Q: What surface of the target, a DUF3310 domain-containing protein, does this 73-residue minibinder cover?

Target: MSDNVNHPKHYENGPFECVELTRLLSFDWGNVVKYCYRWQSKNGVEDLRKAFWYAKDATMRGMQFYCDLDCDGPHARPLLEHLAEIDWAGLSDVWKALAFGPRQKVLTVLVRKIAELENEKDGE

Starting binder: NELSEEEIEELVAYLKIAWEQFDQVNLGEITDEDLERIKRKAIKKGKPPSVSDLFLEIAKVAVAKKEAAEAAQ

Co-folded model of the target and the binder:
């Protein structure tokens, strides 16, 4: 069923509360999602830089993605897929990498997006 | 707001070692020439770069080089 046909009051807040997704994830991966989810309404590209750092750290430490694999995976995946489908925050490639892996692809797509945004902003 | 040239050199040397340990993710390779260019750019701009800022600049160079090489094949 489609969402509200009028401009929803919660458009800027996203299709669901961010915490519904992040509570299903480990700390570092939850922070990756948090910063990616809200970057456009918060600190812009600076938040994507933070997301990259958390994803790098999680990857280096081998942090598990879900908080509880048996329970949280089936609930988190559909939320990530939905964010990818609607290109939430302009980051569909990030959401796809988070939903389907491999997780190191998240690093590549974040770096690419950050570079694009920073080149647009000014080379200075 | 200003790191001395020596402080930037020390930070870049540290990050080279960290990058080599991070290579398990295979974001791309960085040469000493790439690091020198990143270092000179940081010095010229006068910005006080953080560790994470410099690491991300290294990552940008590595990813761009890897993608350019793949496109040439």
């Amino acid at each position: 069923m489609s969402d509200n046909v009028n401009h929803p009051k919660h458009y800027e807040n996203g299709p669901f509360e961010c915490v519904e997704l992040t509570r299903l994830l480990s700390f570092d991966w939850g922070n990756v999602v948090k910063y990616c989810y809200r970057w456009q309404s918060k600190n812009g590209v600076e938040d994507l830089r933070k997301a990259f750092w958390y994803a790098k750290d999680a990857t280096m430490r081998g942090m598990q993605f879900y908080c509880d694999l048996d329970c949280d995976g089936p609930h988190a995946r559909p939320l990530l897929e939905h964010l990818a489908e609607i290109d939430w925050a302009g980051l569909s490639d990030v959401w796809k990498a988070l939903a389907f892996g491999p997780r190191q692809k998240v690093l590549t797509v974040l770096v690419r997006k950050i570079a694009e945004l920073e080149n647009e902003k000014d080379g200075e | 707001n200003e790191l001395s040239e020596e402080e930037i050199e020390e930070l870049v040397a540290y990050l080279k070692i960290a990058w080599e340990q991070f290579d398990q993710v295979n974001l791309g390779e960085i040469t000493d020439e790439d690091l020198e260019r990143i270092k000179r750019k940081a010095i010229k701009k006068g910005k006080p770069p953080s560790v994470s800022d410099l690491f991300l600049e290294i990552a940008k160079v590595a990813v761009a080089k890897k993608e350019a090489a793949e496109a040439a094949q």

A: It covers a helical face where the target's F52, W53, L107, V111 and I114 form a hydrophobic patch, bordered by charged R49, R112 and E118. The binder's third helix makes most of the contacts. All structures and binding effects described here are computed, and however plausible, none is measured.

Q: What do K45→G, F55→Y and L56→Y do to the binder?

A: K45, in helix 2, has no lasting contact. In helix 3, F55 rests on target F52, W53 and K56, and L56 on target R49, F52 and I114. The variant ranks far worse than the start, with no reliable binding pose. The tyrosines may crowd the patch, or glycine may loosen helix 2.

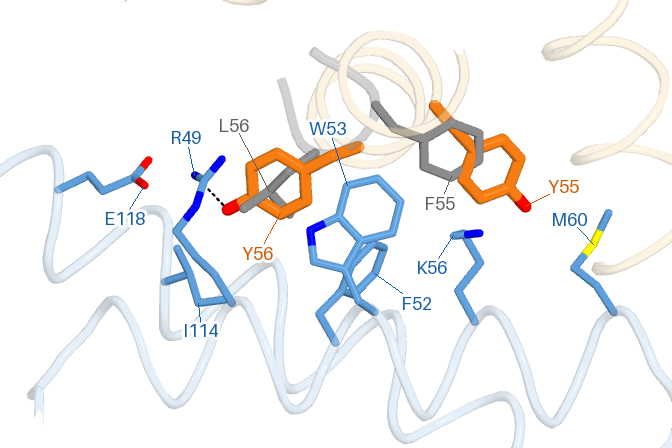
Binder L56→Y and F55→Y are shown near target R49, F52 and W53, with old side chains gray, new ones orange and target residues blue. Here and below, any dashes link polar atoms that lie close in one sampled model; only those that persist from model to model count as bonds in the text.

Q: What about F22→I with E67→D?

A: F22, in helix 1, lies against target K56, M60 and L107, while E67, in helix 3, forms a salt bridge with target R112. This is a better predicted binder and becomes the current lead. I22 meets target T59, M60 and L107, and D67 keeps the bridge. The pose shifts, bringing binder W19 onto target F52 and L107 and binder A59 onto target V111, while binder L27 leaves target L107. The smaller side chains may allow closer seating.

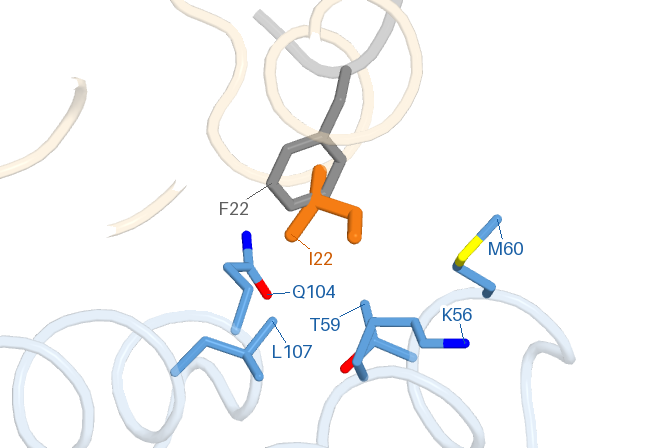
Binder F22→I is shown near target T59, M60 and L107, with the old binder laid onto the new pose.

Q: And L56→V with D67→L?

A: L56 sits on target R49, F52 and I114, and D67 pairs with target R112. These replacements are expected to reduce affinity. V56 trades target F52 for V111, the bridge disappears, and a shifted pose takes binder W19 off target F52 and L107. Valine may be too short here.

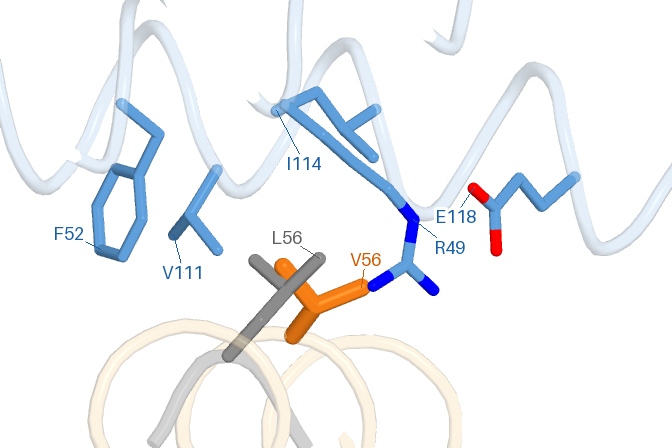
Binder L56→V appears among target R49, F52, V111 and I114.

Q: How do K45→R and K66→Q fare?

A: Neither lysine holds a steady contact. The variant ranks better and takes over as the current lead. R45 bridges to target E46 and lies against target R49 despite their like charges, while Q66, in helix 3, stays free. Arginine's reach and flat, stackable end probably explain the gain, though neither replacement is tested alone.

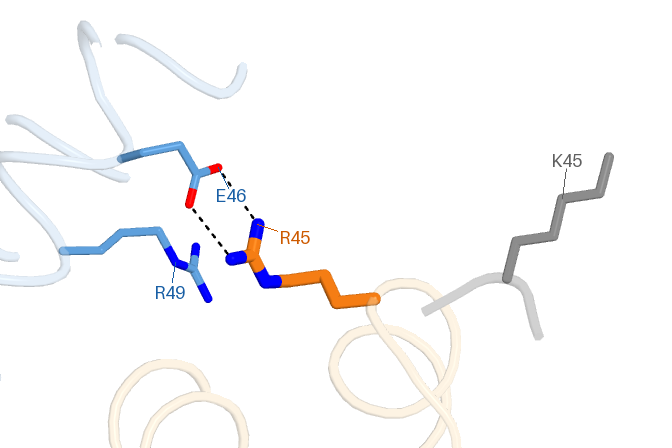
Binder K45→R is shown beside target E46 and R49, with the old binder laid onto the new pose.

Q: What comes of A18→L and D67→I?

A: A18, in helix 1, grazes target M60, and D67 bridges to target R112. Predicted affinity is essentially unchanged, so the current lead stays. L18 settles against target M60, while I67 only brushes target R112. Added packing may offset the lost bridge, or both may matter little.

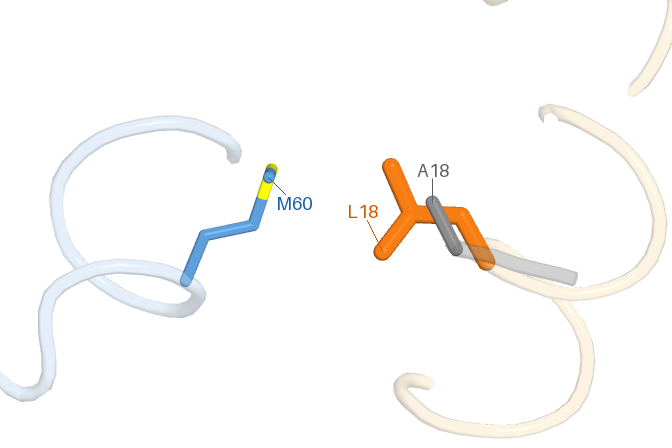
Binder A18→L is drawn beside target M60.

Q: What about W19→Y, K41→R and K44→R?

A: W19, in helix 1, covers target F52 and L107, while both helix 2 lysines lack stable partners. The variant ranks about level and is not kept. Y19 and R44 make no steady contact, and R41 skims target N119 and E124. The contacts do not explain why losing the tryptophan's packing is tolerated.

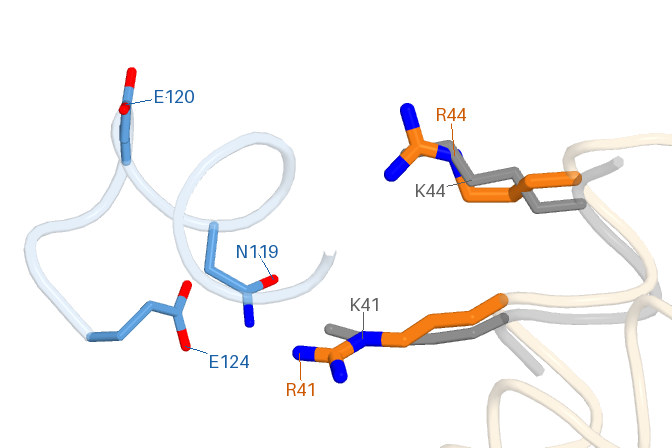
Binder K41→R and K44→R appear with target N119, E120 and E124.

Q: And K41→N with D53→Y?

A: K41 has no regular partner, whereas D53, in helix 3, forms a salt bridge with target R49. The result is a far poorer predicted binder. N41 stays free, Y53 hardly reaches target R49, and binder R45 loses both target E46 and R49. The aspartate's negative charge may be what lets the two arginines sit together.

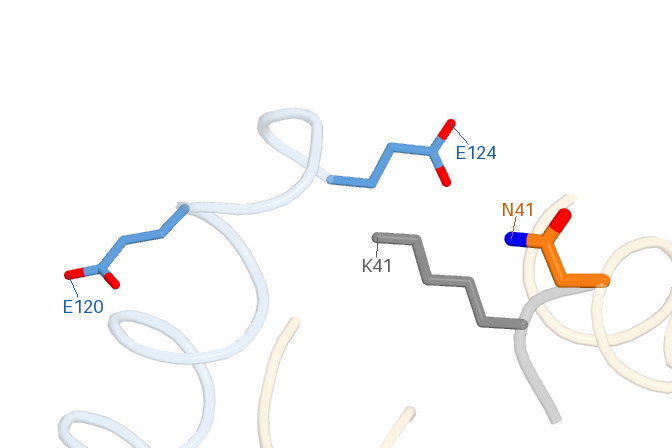
Binder K41→N is shown with target E120 and E124.

Q: What happens with D23→N, R40→E and K41→R?

A: D23, in helix 1, brushes target T108, and the other two, in helix 2, have no lasting contact. The combination is expected to enhance affinity and becomes the current lead. N23 lightly touches target Q104 and T108, E40 and R41 remain free, and binder L56 gains packing against target V111. A subtle reseating is possible, but the contacts single out no replacement.

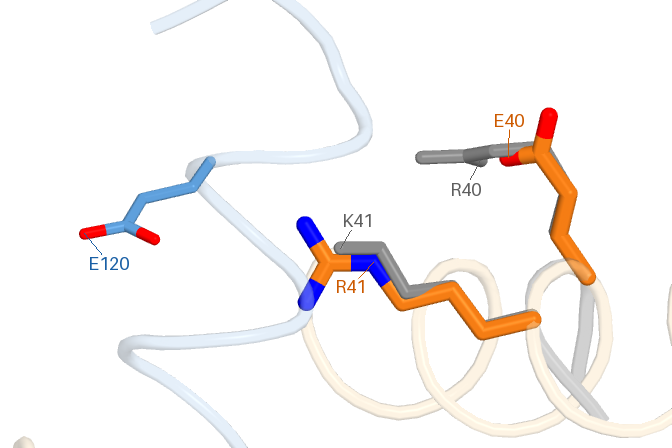
Binder K41→R and R40→E are drawn with target E120.

Q: How about Y14→K and R45→N?

A: Y14, in helix 1, has no steady partner, while R45 engages target E46 and R49. This variant ranks worse. Neither new residue holds the target, and binder K44 now lies near the like-charged target R49. Asparagine probably lacks the length and charge to stand in for arginine.

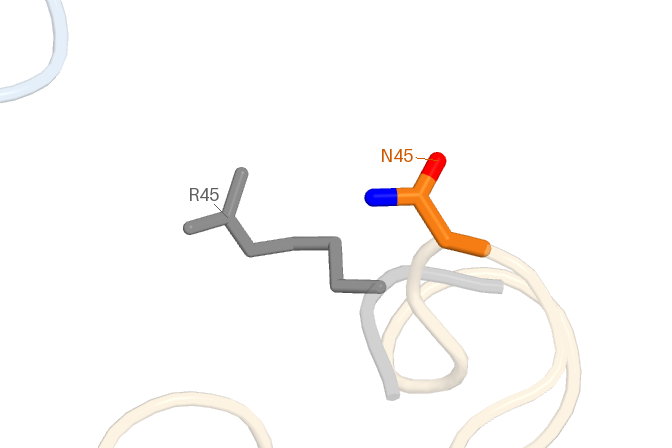
Binder R45→N is shown with the old binder laid onto the new pose and no target residue close enough to draw.

Q: What do A18→V, K60→V and D67→W do?

A: A18 grazes target M60, and D67 pairs with target R112. K60, in helix 3, lies across target V111 and A115 near R49 and bridges to target E118. Affinity is expected to fall sharply, and no dependable pose emerges. Losing both salt bridges is a plausible cause, as is valine's poor fit in helices.

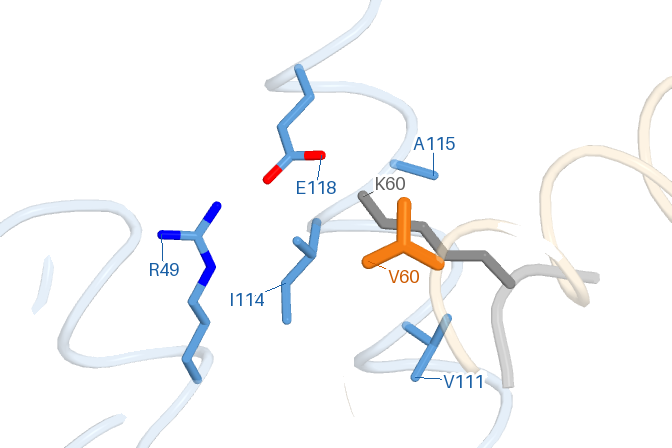
Binder K60→V appears among target V111, A115 and E118.

Q: And R45→L with F55→W?

A: R45 meets target E46 and R49, and F55 rests on target F52 and K56. The variant ranks far below the current lead. L45 makes no stable contact, W55 exchanges target F52 for M60, and binder L56 loses target V111. The larger ring may fit poorly, compounding the loss of the salt bridge.

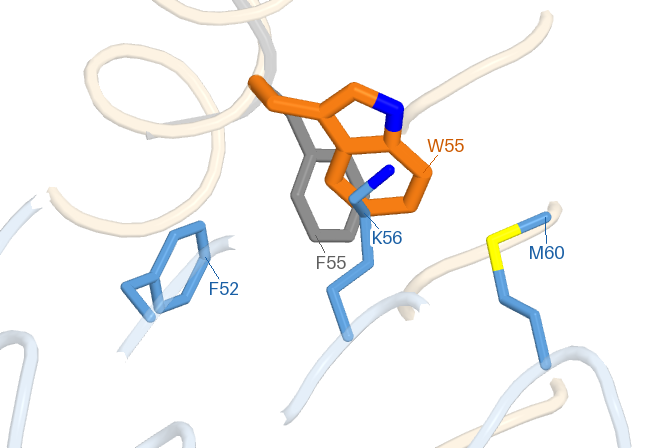
Binder F55→W is shown with target F52, K56 and M60.

Q: What about K44→R and Q66→A?

A: Neither original residue engages the target steadily. Predicted binding is about the same, and the current lead stands. The new residues are equally unengaged, which probably explains the indifference.

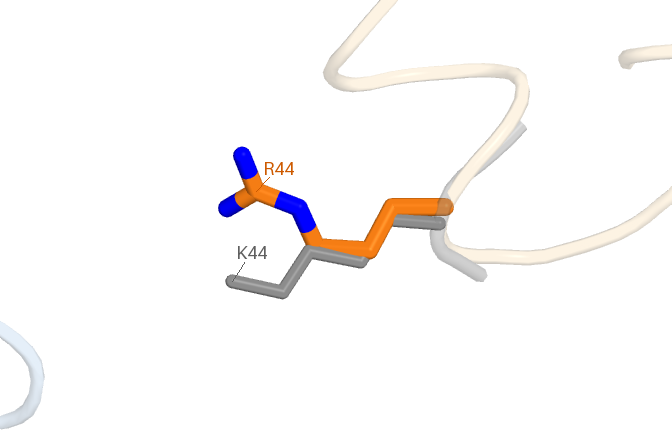
Binder K44→R is shown with no target residue near enough to draw.

Q: How do R45→K and K60→M compare?

A: R45 bridges to target E46, and K60 to target E118 while covering target V111 and A115. The pair makes a poorer predicted binder. K45 retains the arginine's contacts here. M60 lies on target V111, I114 and A115 but forms no bridge, and binder L56 loses target V111. Hydrophobic contact alone may not replace lysine's charge, though K45 could share the blame.

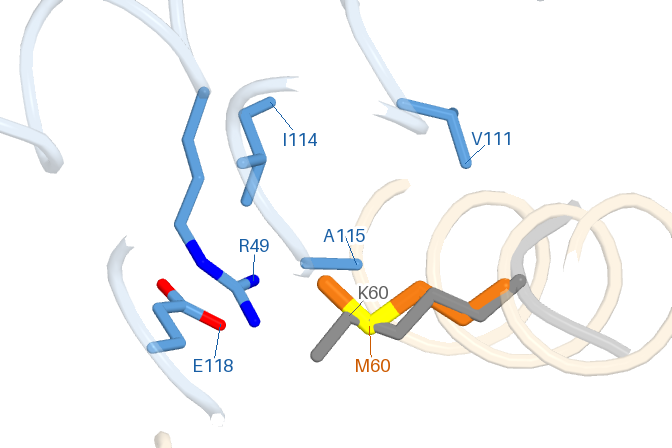
Binder K60→M is drawn among target V111, I114, A115 and E118.

Q: And K60→N with D67→E?

A: K60 and D67 pair with target E118 and R112, respectively. These replacements are expected to reduce affinity greatly, and the binder cannot be placed with confidence. Since glutamate at 67 bridges to target R112 in the starting design, suspicion falls on asparagine, which lacks lysine's charge and long nonpolar stem.

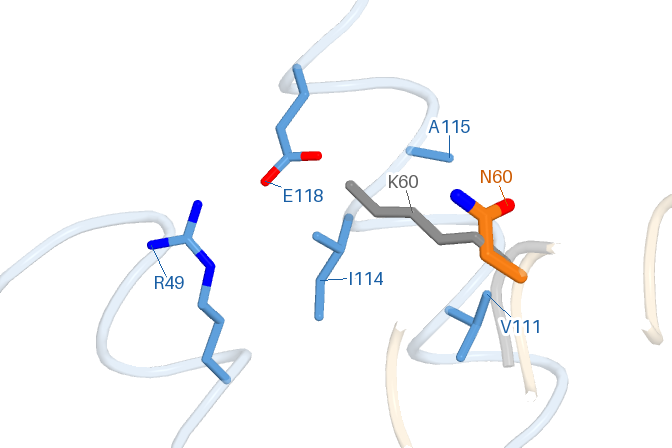
Binder K60→N appears near target V111, A115 and E118.

Q: What follows from I22→A, R45→H and L56→R?

A: I22 touches target M60 and L107, R45 meets target E46 and R49, and L56 nestles among target R49, F52, V111 and I114. The variant ranks far worse, with no trustworthy pose. R56 would probably push a positive charge into the hydrophobic patch beside target R49, and the other replacements may give up contacts.

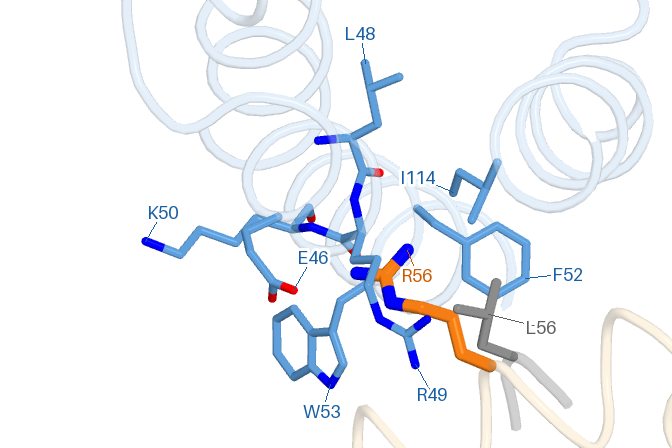
Binder L56→R is shown near target R49, F52 and I114, with the variant laid onto the earlier design's pose.

Q: What about W19→Y with R45→K?

A: W19 lies on target F52 and L107, and R45 engages target E46 and R49. This is a much poorer predicted binder. Y19 merely brushes target T108, and K45 has no lasting contact. Tyrosine is tolerated in the earlier variant that retains R45, so weakening both sites together may be the problem.

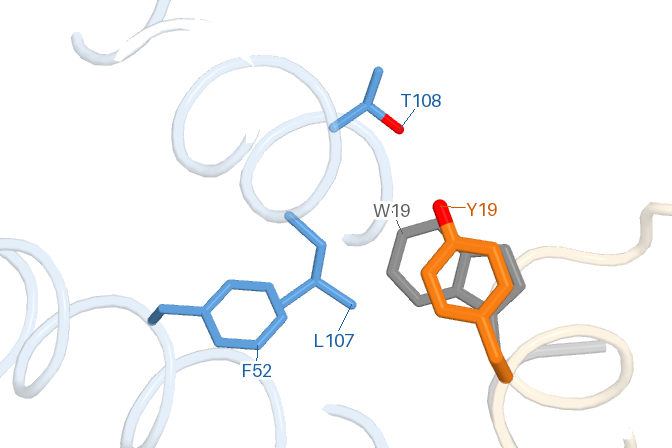
Binder W19→Y is drawn with target F52, L107 and T108.

Q: Which design ranks best overall?

A: The current lead, carrying F22→I, D23→N, R40→E, K41→R, K45→R, K66→Q and E67→D. It ranks far better than the start, and its interface is predicted with confidence.

Final binder: NELSEEEIEELVAYLKIAWEQINQVNLGEITDEDLERIKERAIKRGKPPSVSDLFLEIAKVAVAKQDAAEAAQ

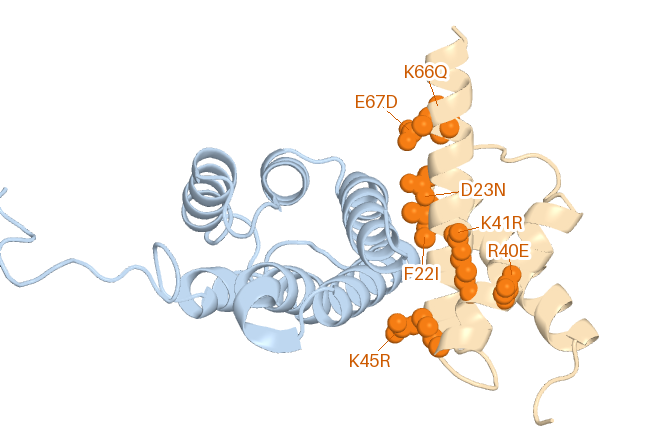
The final complex is shown with the target pale blue, the binder pale orange and side chains that differ from the start as orange spheres.

Q: So what does this target want from a binder?

A: The predictions favor a closely fitted hydrophobic center. Binder F55, L56, A59 and V63 cover the patch around target F52, V111 and I114, while binder W19 and I22 extend the packing to target L107 and M60. Around that center they favor complementary charges: arginine at binder position 45 for target E46, aspartate at 53 for target R49, and lysine at 60 for target E118. Aspartate at 67 pairs with target R112 but seems more negotiable, and binder positions 44 and 66 appear tolerant.

They disfavor larger rings at 55, shorter, bulkier or charged residues at 56, and loss of charge at 45, 53 or 60. Because every variant combines replacements, these preferences for individual positions remain inferences.